# Side-chain changes in a minibinder against riboflavin kinase

A tryptophan, set in a helix beside an arginine, is the most distinctive residue of the site considered here on riboflavin kinase from Pyrodictiaceae. The binder is a helical miniprotein of 68 residues.

Target sequence: MLQSTFHLLLVSGWAVLARLKITGQHVKGYGVGKYYVEHPYYNNVLQQLLNCKPYPGTFNIKTDIDWRELAIRCKPHIIPGVHSNDKVELGGVYVWHAWLEKTKVLLIRPLKSKHEPNVLELIACTRLEGHDKEYVVVEVECS

Starting binder: MMTIKELFAKYLQKIESVDDLNKEKLEELFKEFLEEAKELLKEAPSEEADRDLASYTSFFLDLIDSFQ

Predicted complex (target, then binder):
Amino acid sequence: MLQSTFHLLLVSGWAVLARLKITGQHVKGYGVGKYYVEHPYYNNVLQQLLNCKPYPGTFNIKTDIDWRELAIRCKPHIIPGVHSNDKVELGGVYVWHAWLEKTKVLLIRPLKSKHEPNVLELIACTRLEGHDKEYVVVEVECS
Amino acid sequence: MMTIKELFAKYLQKIESVDDLNKEKLEELFKEFLEEAKELLKEAPSEEADRDLASYTSFFLDLIDSFQ
């Protein structure tokens, strides 16, 4: 109906959290995000953001937009990196709260990711199931 | 003409490309971004451009604060 671009729930000036709908294709075989989930530093912050112990694995998607367009439209949270002696010991991570259908997830993109710009990784409290190349819809919570 | 959104995208790419990214390098990129944004606003002022600039300034400040 009126929900093709944003899921507006506004009635008479009451502001509601906007959700940005993105479409992606599930891609199997890339465990880069697993490093972040299993690393004690990142795991601790991810637990706080997600309110659960994250499943040690990611559900990767190739999206219809790249991460920079996502960041332009929805401000991410930033997990700080760790630096010592002018060296980057642990890199930062951009994070968005989102939903894969009815499942609460985090979308993540490391600041120095080697994935293509349209690859985003999903983290959840449980294992996310999907067939390779299955199309999914992710609703990203914008500020 | 380049928009504030396109300028921000340019700087996200610059950040991604920087070797040994640190707070000082980010502050320099932020200063450059603001200088270019100011020029764009002089040429094409709008409320949308102002809101975008405020949003992207907030992003830069959060990112800078995430370093040390």

All structures and binding outcomes are computed predictions, not measurements. Each round compares a mutation in the binder with the parent, meaning the best design up to that point.

## Round 1: K5→E

K5, in the binder's first helix, rests against target I72. Should the binder carry K5→E, its predicted affinity will hold roughly steady, and the parent is retained. The glutamate finds no lasting partner and the binder sits differently, so the tie says little about charge preference in the original arrangement.

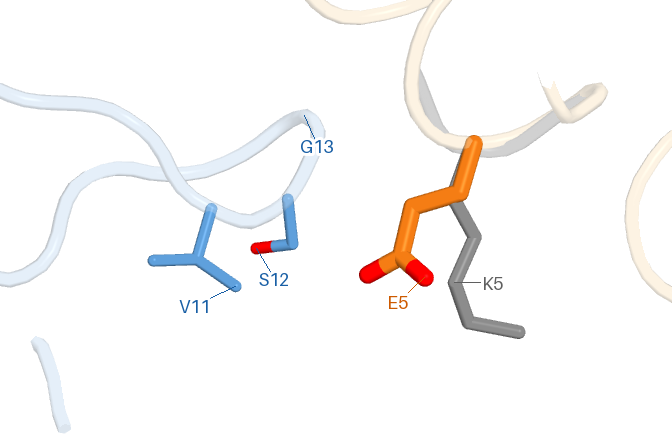
K5→E near target V11, S12 and G13, with the parent laid onto the new pose, the old side chain gray, the new one orange and target residues blue. In every panel, a dashed line is a polar contact in that particular model; only those that persist from model to model count as bonds in the text.

## Round 2: F67→L

F67, in the binder's C-terminal tail, lies against target H83 and L111. Predicted binding with F67→L worsens sharply. The variant has no reliable placement on the target, which suggests that leucine, though hydrophobic, cannot replace the broad aromatic face.

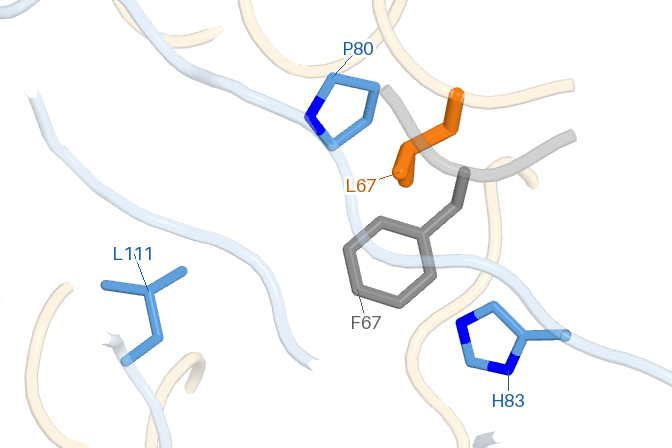
F67→L with target P80, H83 and L111.

## Round 3: D62→Y

D62, in the binder's third helix, leans on target K75 and forms a salt bridge with it. The binder carrying D62→Y is predicted to underperform the parent by a wide margin. No convincing complex emerges, probably because tyrosine removes the complementary charge while adding bulk.

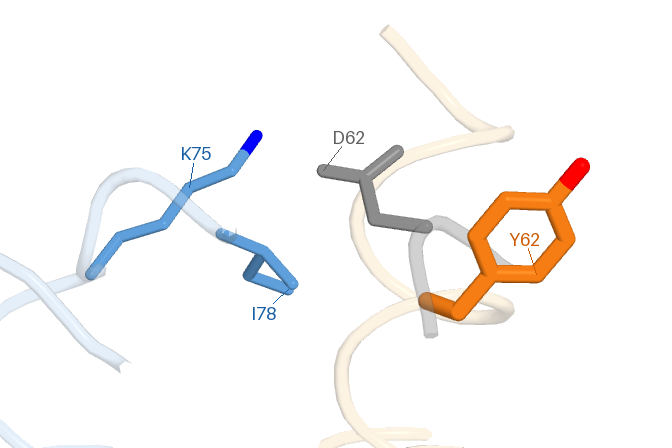
D62→Y with target K75 and I78.

## Round 4: F8→G

F8, in the binder's first helix, contacts target I72. Should F8→G be made, modelled recognition of the target will continue essentially unaltered, and the parent stays. Glycine makes no consistent contact and the binder adopts another pose, so the ring may be dispensable only in that alternative arrangement.

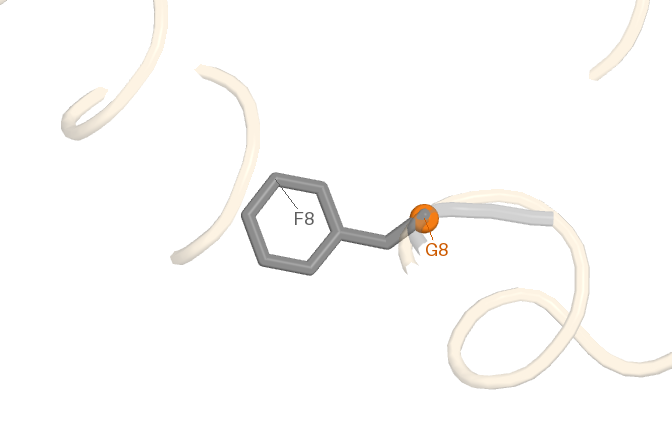
F8→G, with the parent laid onto the new pose and no target residue near enough to draw.

## Round 5: F59→L

F59, in the binder's third helix, presses against target P76 and Y94. Of the parent and the F59→L variant, the better predicted binder is the parent, by far. The variant's position is uncertain, and leucine is plausibly too small to span the surface between the proline and tyrosine rings.

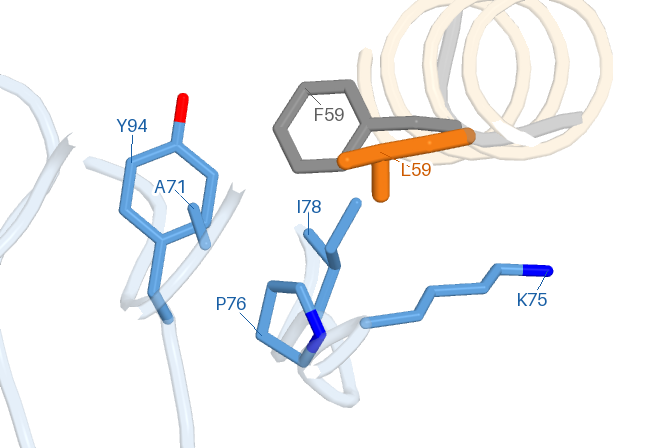
F59→L laid onto the parent's pose, with target A71, K75, P76, I78 and Y94.

## Round 6: L63→I

L63, a turn further along the same helix, touches target I78. L63→I seems to enhance predicted affinity greatly, and the variant becomes the parent.

I63 keeps the contact with target I78 and also reaches Y94. Elsewhere, binder I15 gains a backbone hydrogen bond to target K112, and the backbones of binder S66 and target G81 bond to each other, while binder S58 loses its hydrogen bond to target K75. Isoleucine branches closer to the backbone than leucine does, and this change of shape may let the whole binder settle more snugly.

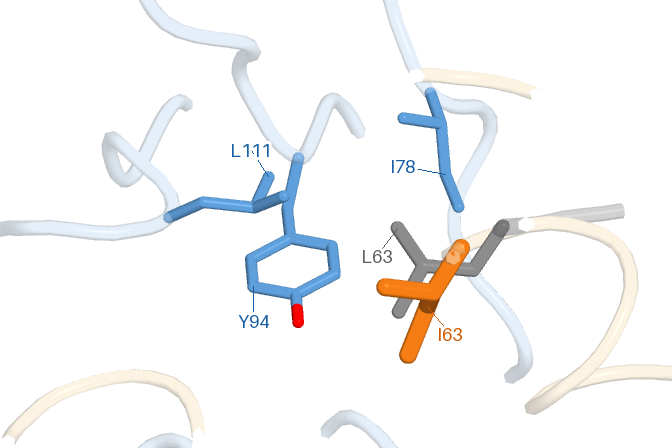
L63→I with target I78, Y94 and L111.

## Round 7: F59→S

In the new parent, binder F59 nestles among target A71, K75, P76, I78 and Y94. Should the binder carry F59→S, its computed affinity will fall steeply. As with leucine, no dependable pose results, supporting the inference that this largely nonpolar patch needs a large ring.

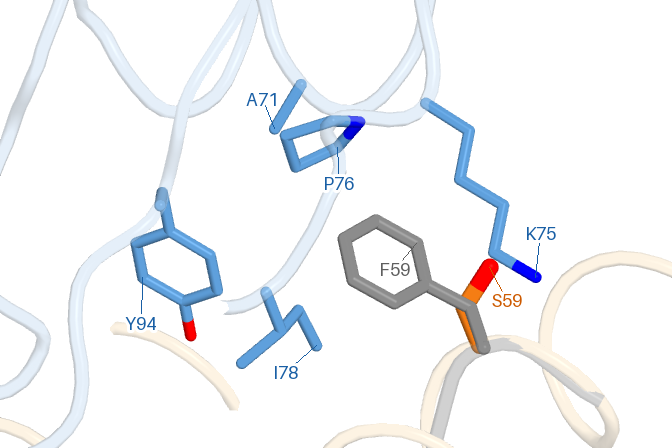
F59→S laid onto the parent's pose, with target A71, K75, P76, I78 and Y94.

## Round 8: I15→R

I15, late in the binder's first helix, makes a backbone hydrogen bond to target K112. Modelled binding with I15→R worsens severely, leaving no well-defined complex. A backbone bond does not itself require isoleucine, so the cause may be poorer local packing or a positive charge brought near the target lysine.

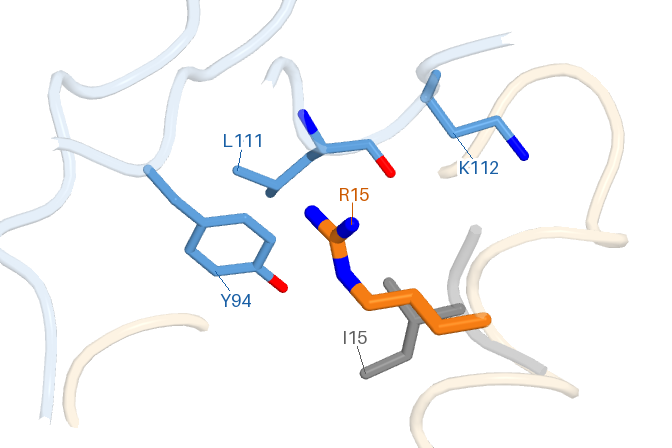
I15→R laid onto the parent's pose, with target Y94, L111 and K112.

## Round 9: L21→K

L21, in the loop after the binder's first helix, only grazes target V88 and K112. The binder carrying L21→K falls far short of the parent in predicted binding and cannot be placed with confidence. Such light contacts hardly explain the loss, although the leucine might support the binder's own loop.

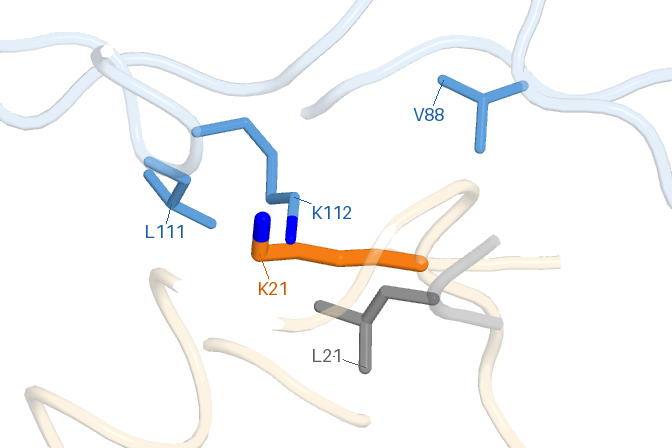
L21→K laid onto the parent's pose, with target V88, L111 and K112.

## Round 10: E16→T

E16, in the binder's first helix, lies against target W67 and K112, with a salt bridge to R109 and a backbone hydrogen bond to K112. Should E16→T be made, recognition of the target is expected to deteriorate. The binder shifts to a pose in which T16 merely brushes target I72 and R73. Short and uncharged, threonine presumably cannot hold the target arginine as glutamate does.

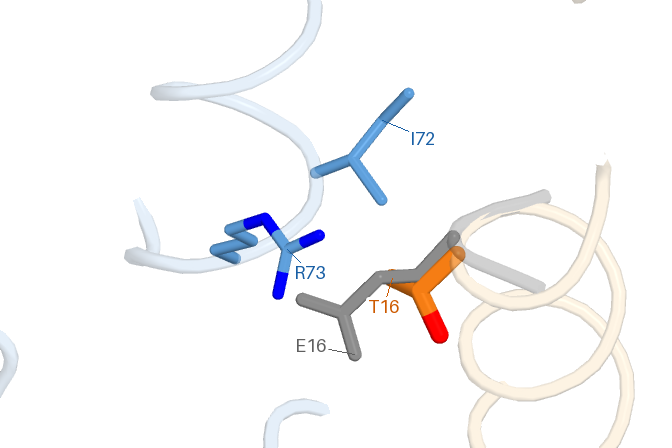
E16→T near target I72 and R73, with the parent laid onto the new pose.

## Round 11: L12→F

L12, in the binder's first helix, fits against target W67 and R68. Between the parent and the L12→F variant, the prediction strongly favors the parent. The variant finds no clear seat, perhaps because a rigid ring is too bulky for the space beside the tryptophan.

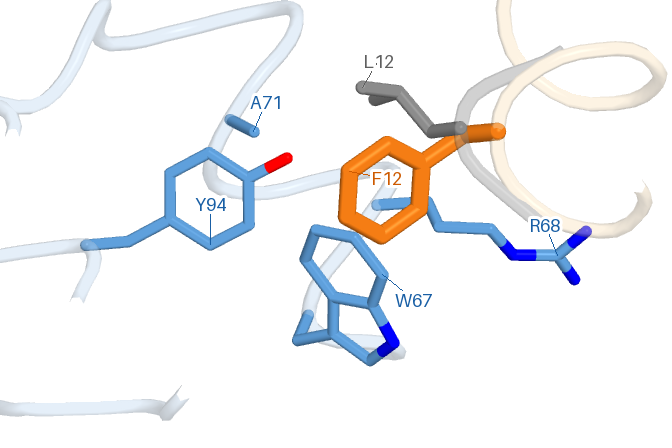
L12→F laid onto the parent's pose, with target W67, R68, A71 and Y94.

## Round 12: S66→M

S66 ends the binder's third helix, touching target I78 and P80 and bonding backbone to backbone with G81. S66→M seems to diminish predicted affinity drastically. No trustworthy pose remains, and a likely reason is that the longer side chain keeps the backbones apart.

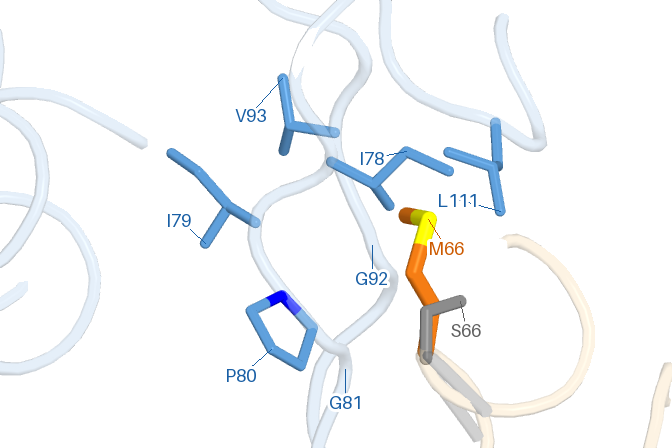
S66→M laid onto the parent's pose, with target residues including I78, P80, G81 and L111.

## Round 13: V18→W

V18, just beyond the binder's first helix, forms a backbone hydrogen bond to target K112. Should the binder carry V18→W, its modelled affinity will drop a long way. The complex becomes poorly defined, possibly because the large indole distorts the loop that presents this backbone to the target.

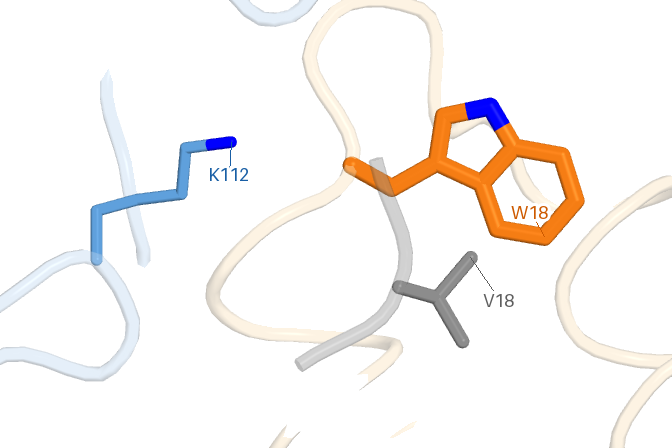
V18→W with target K112.

## Round 14: S66→L

Binder S66 sits close against target I78 and P80, its backbone bonded to that of G81. Computed binding with S66→L worsens greatly. Like methionine, leucine leaves the placement unresolved, suggesting that there is little room here even though the neighbours are nonpolar.

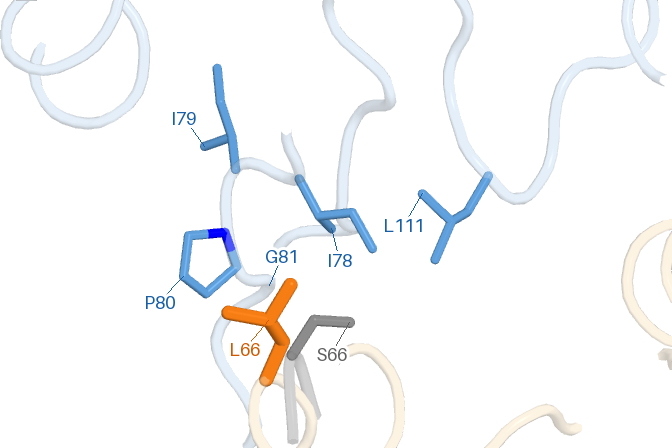
S66→L laid onto the parent's pose, with target I78, I79, P80, G81 and L111.

## Round 15: F8→Y

In the current parent, binder F8 makes only glancing contact with target I72. The binder carrying F8→Y is predicted to perform far below the parent, and it has no settled pose. The contacts do not explain this. Since glycine was tolerated, albeit in an earlier parent and another pose, the added hydroxyl may be disturbing the binder's own packing.

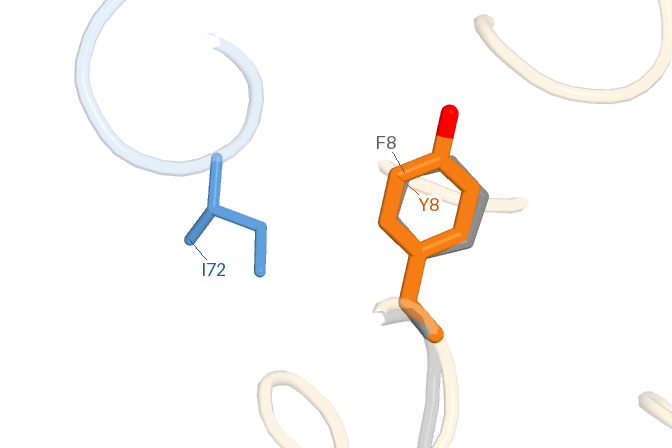
F8→Y laid onto the parent's pose, with target I72.

## Round 16: S17→D

S17, at the end of the binder's first helix, lightly touches target K112. Should S17→D be made, predicted recognition of the target will improve greatly, and the mutation is carried forward. D17 touches the lysine just as lightly, so no new contact accounts for the gain. Longer-range attraction between the opposite charges is a plausible cause, though no salt bridge is seen.

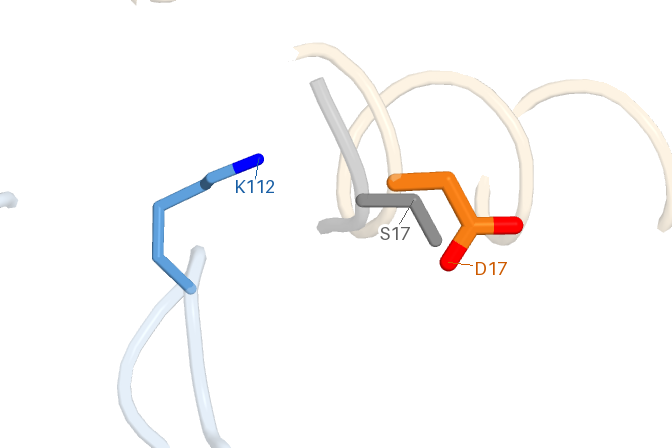
S17→D with target K112.

## Round 17: F67→D

Binder F67 still rests on target H83 and L111. Of the parent and the F67→D variant, the parent is predicted to be much the better binder. D67 stays against target H83 and hydrogen-bonds to it through both backbone and side chain, but the L111 contact disappears, as does the bond from binder I15 to target K112. Taken with the leucine result, this suggests that neither polar bonds nor a smaller hydrophobe can replace the ring.

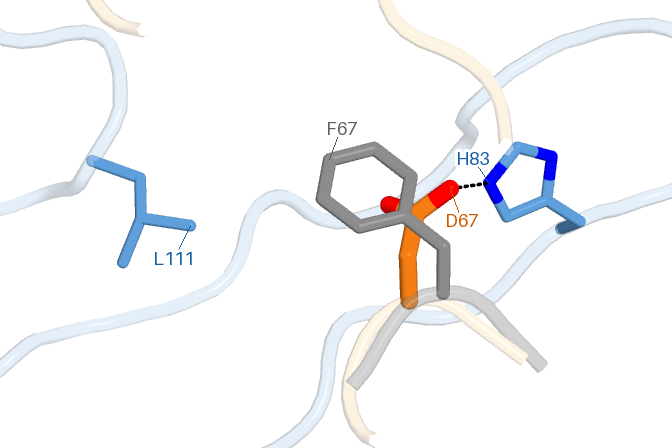
F67→D with target H83 and L111.

## The design carrying L63→I + S17→D

The best design overall carries L63→I + S17→D and is predicted to bind far better than the starting binder.

Final sequence: MMTIKELFAKYLQKIEDVDDLNKEKLEELFKEFLEEAKELLKEAPSEEADRDLASYTSFFLDIIDSFQ

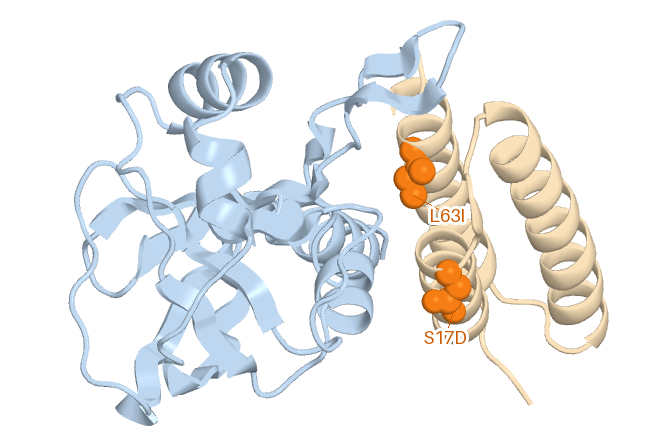
The whole final complex, with the target pale blue, the binder pale orange and the side chains from L63→I + S17→D as orange spheres.

## What the target wants from a binder

Along the binder's third helix and tail, the predictions favor closely fitted nonpolar side chains: phenylalanine at 59 against target P76 and Y94, isoleucine at 63 against target I78 and Y94, and phenylalanine at 67 against target H83 and L111. They also favor aspartate at 62, paired with target K75, and a small serine at 66, where the backbone meets target G81.

Around the first helix, they favor leucine at 12 beside target W67 and R68, glutamate at 16 for target R109, and aspartate at 17 near target K112. Binder I15 and V18, which make backbone hydrogen bonds to that lysine, are best kept, as is nearby L21.

The predictions argue against shrinking the binder's rings at 59 and 67, adding bulk at 8, 12, 18 or 66, removing the acids at 16 and 62, or placing positive charge at 15 or 21. The contacts of binder K5 and F8 with target I72 appear more negotiable, although giving up either comes with a change of pose.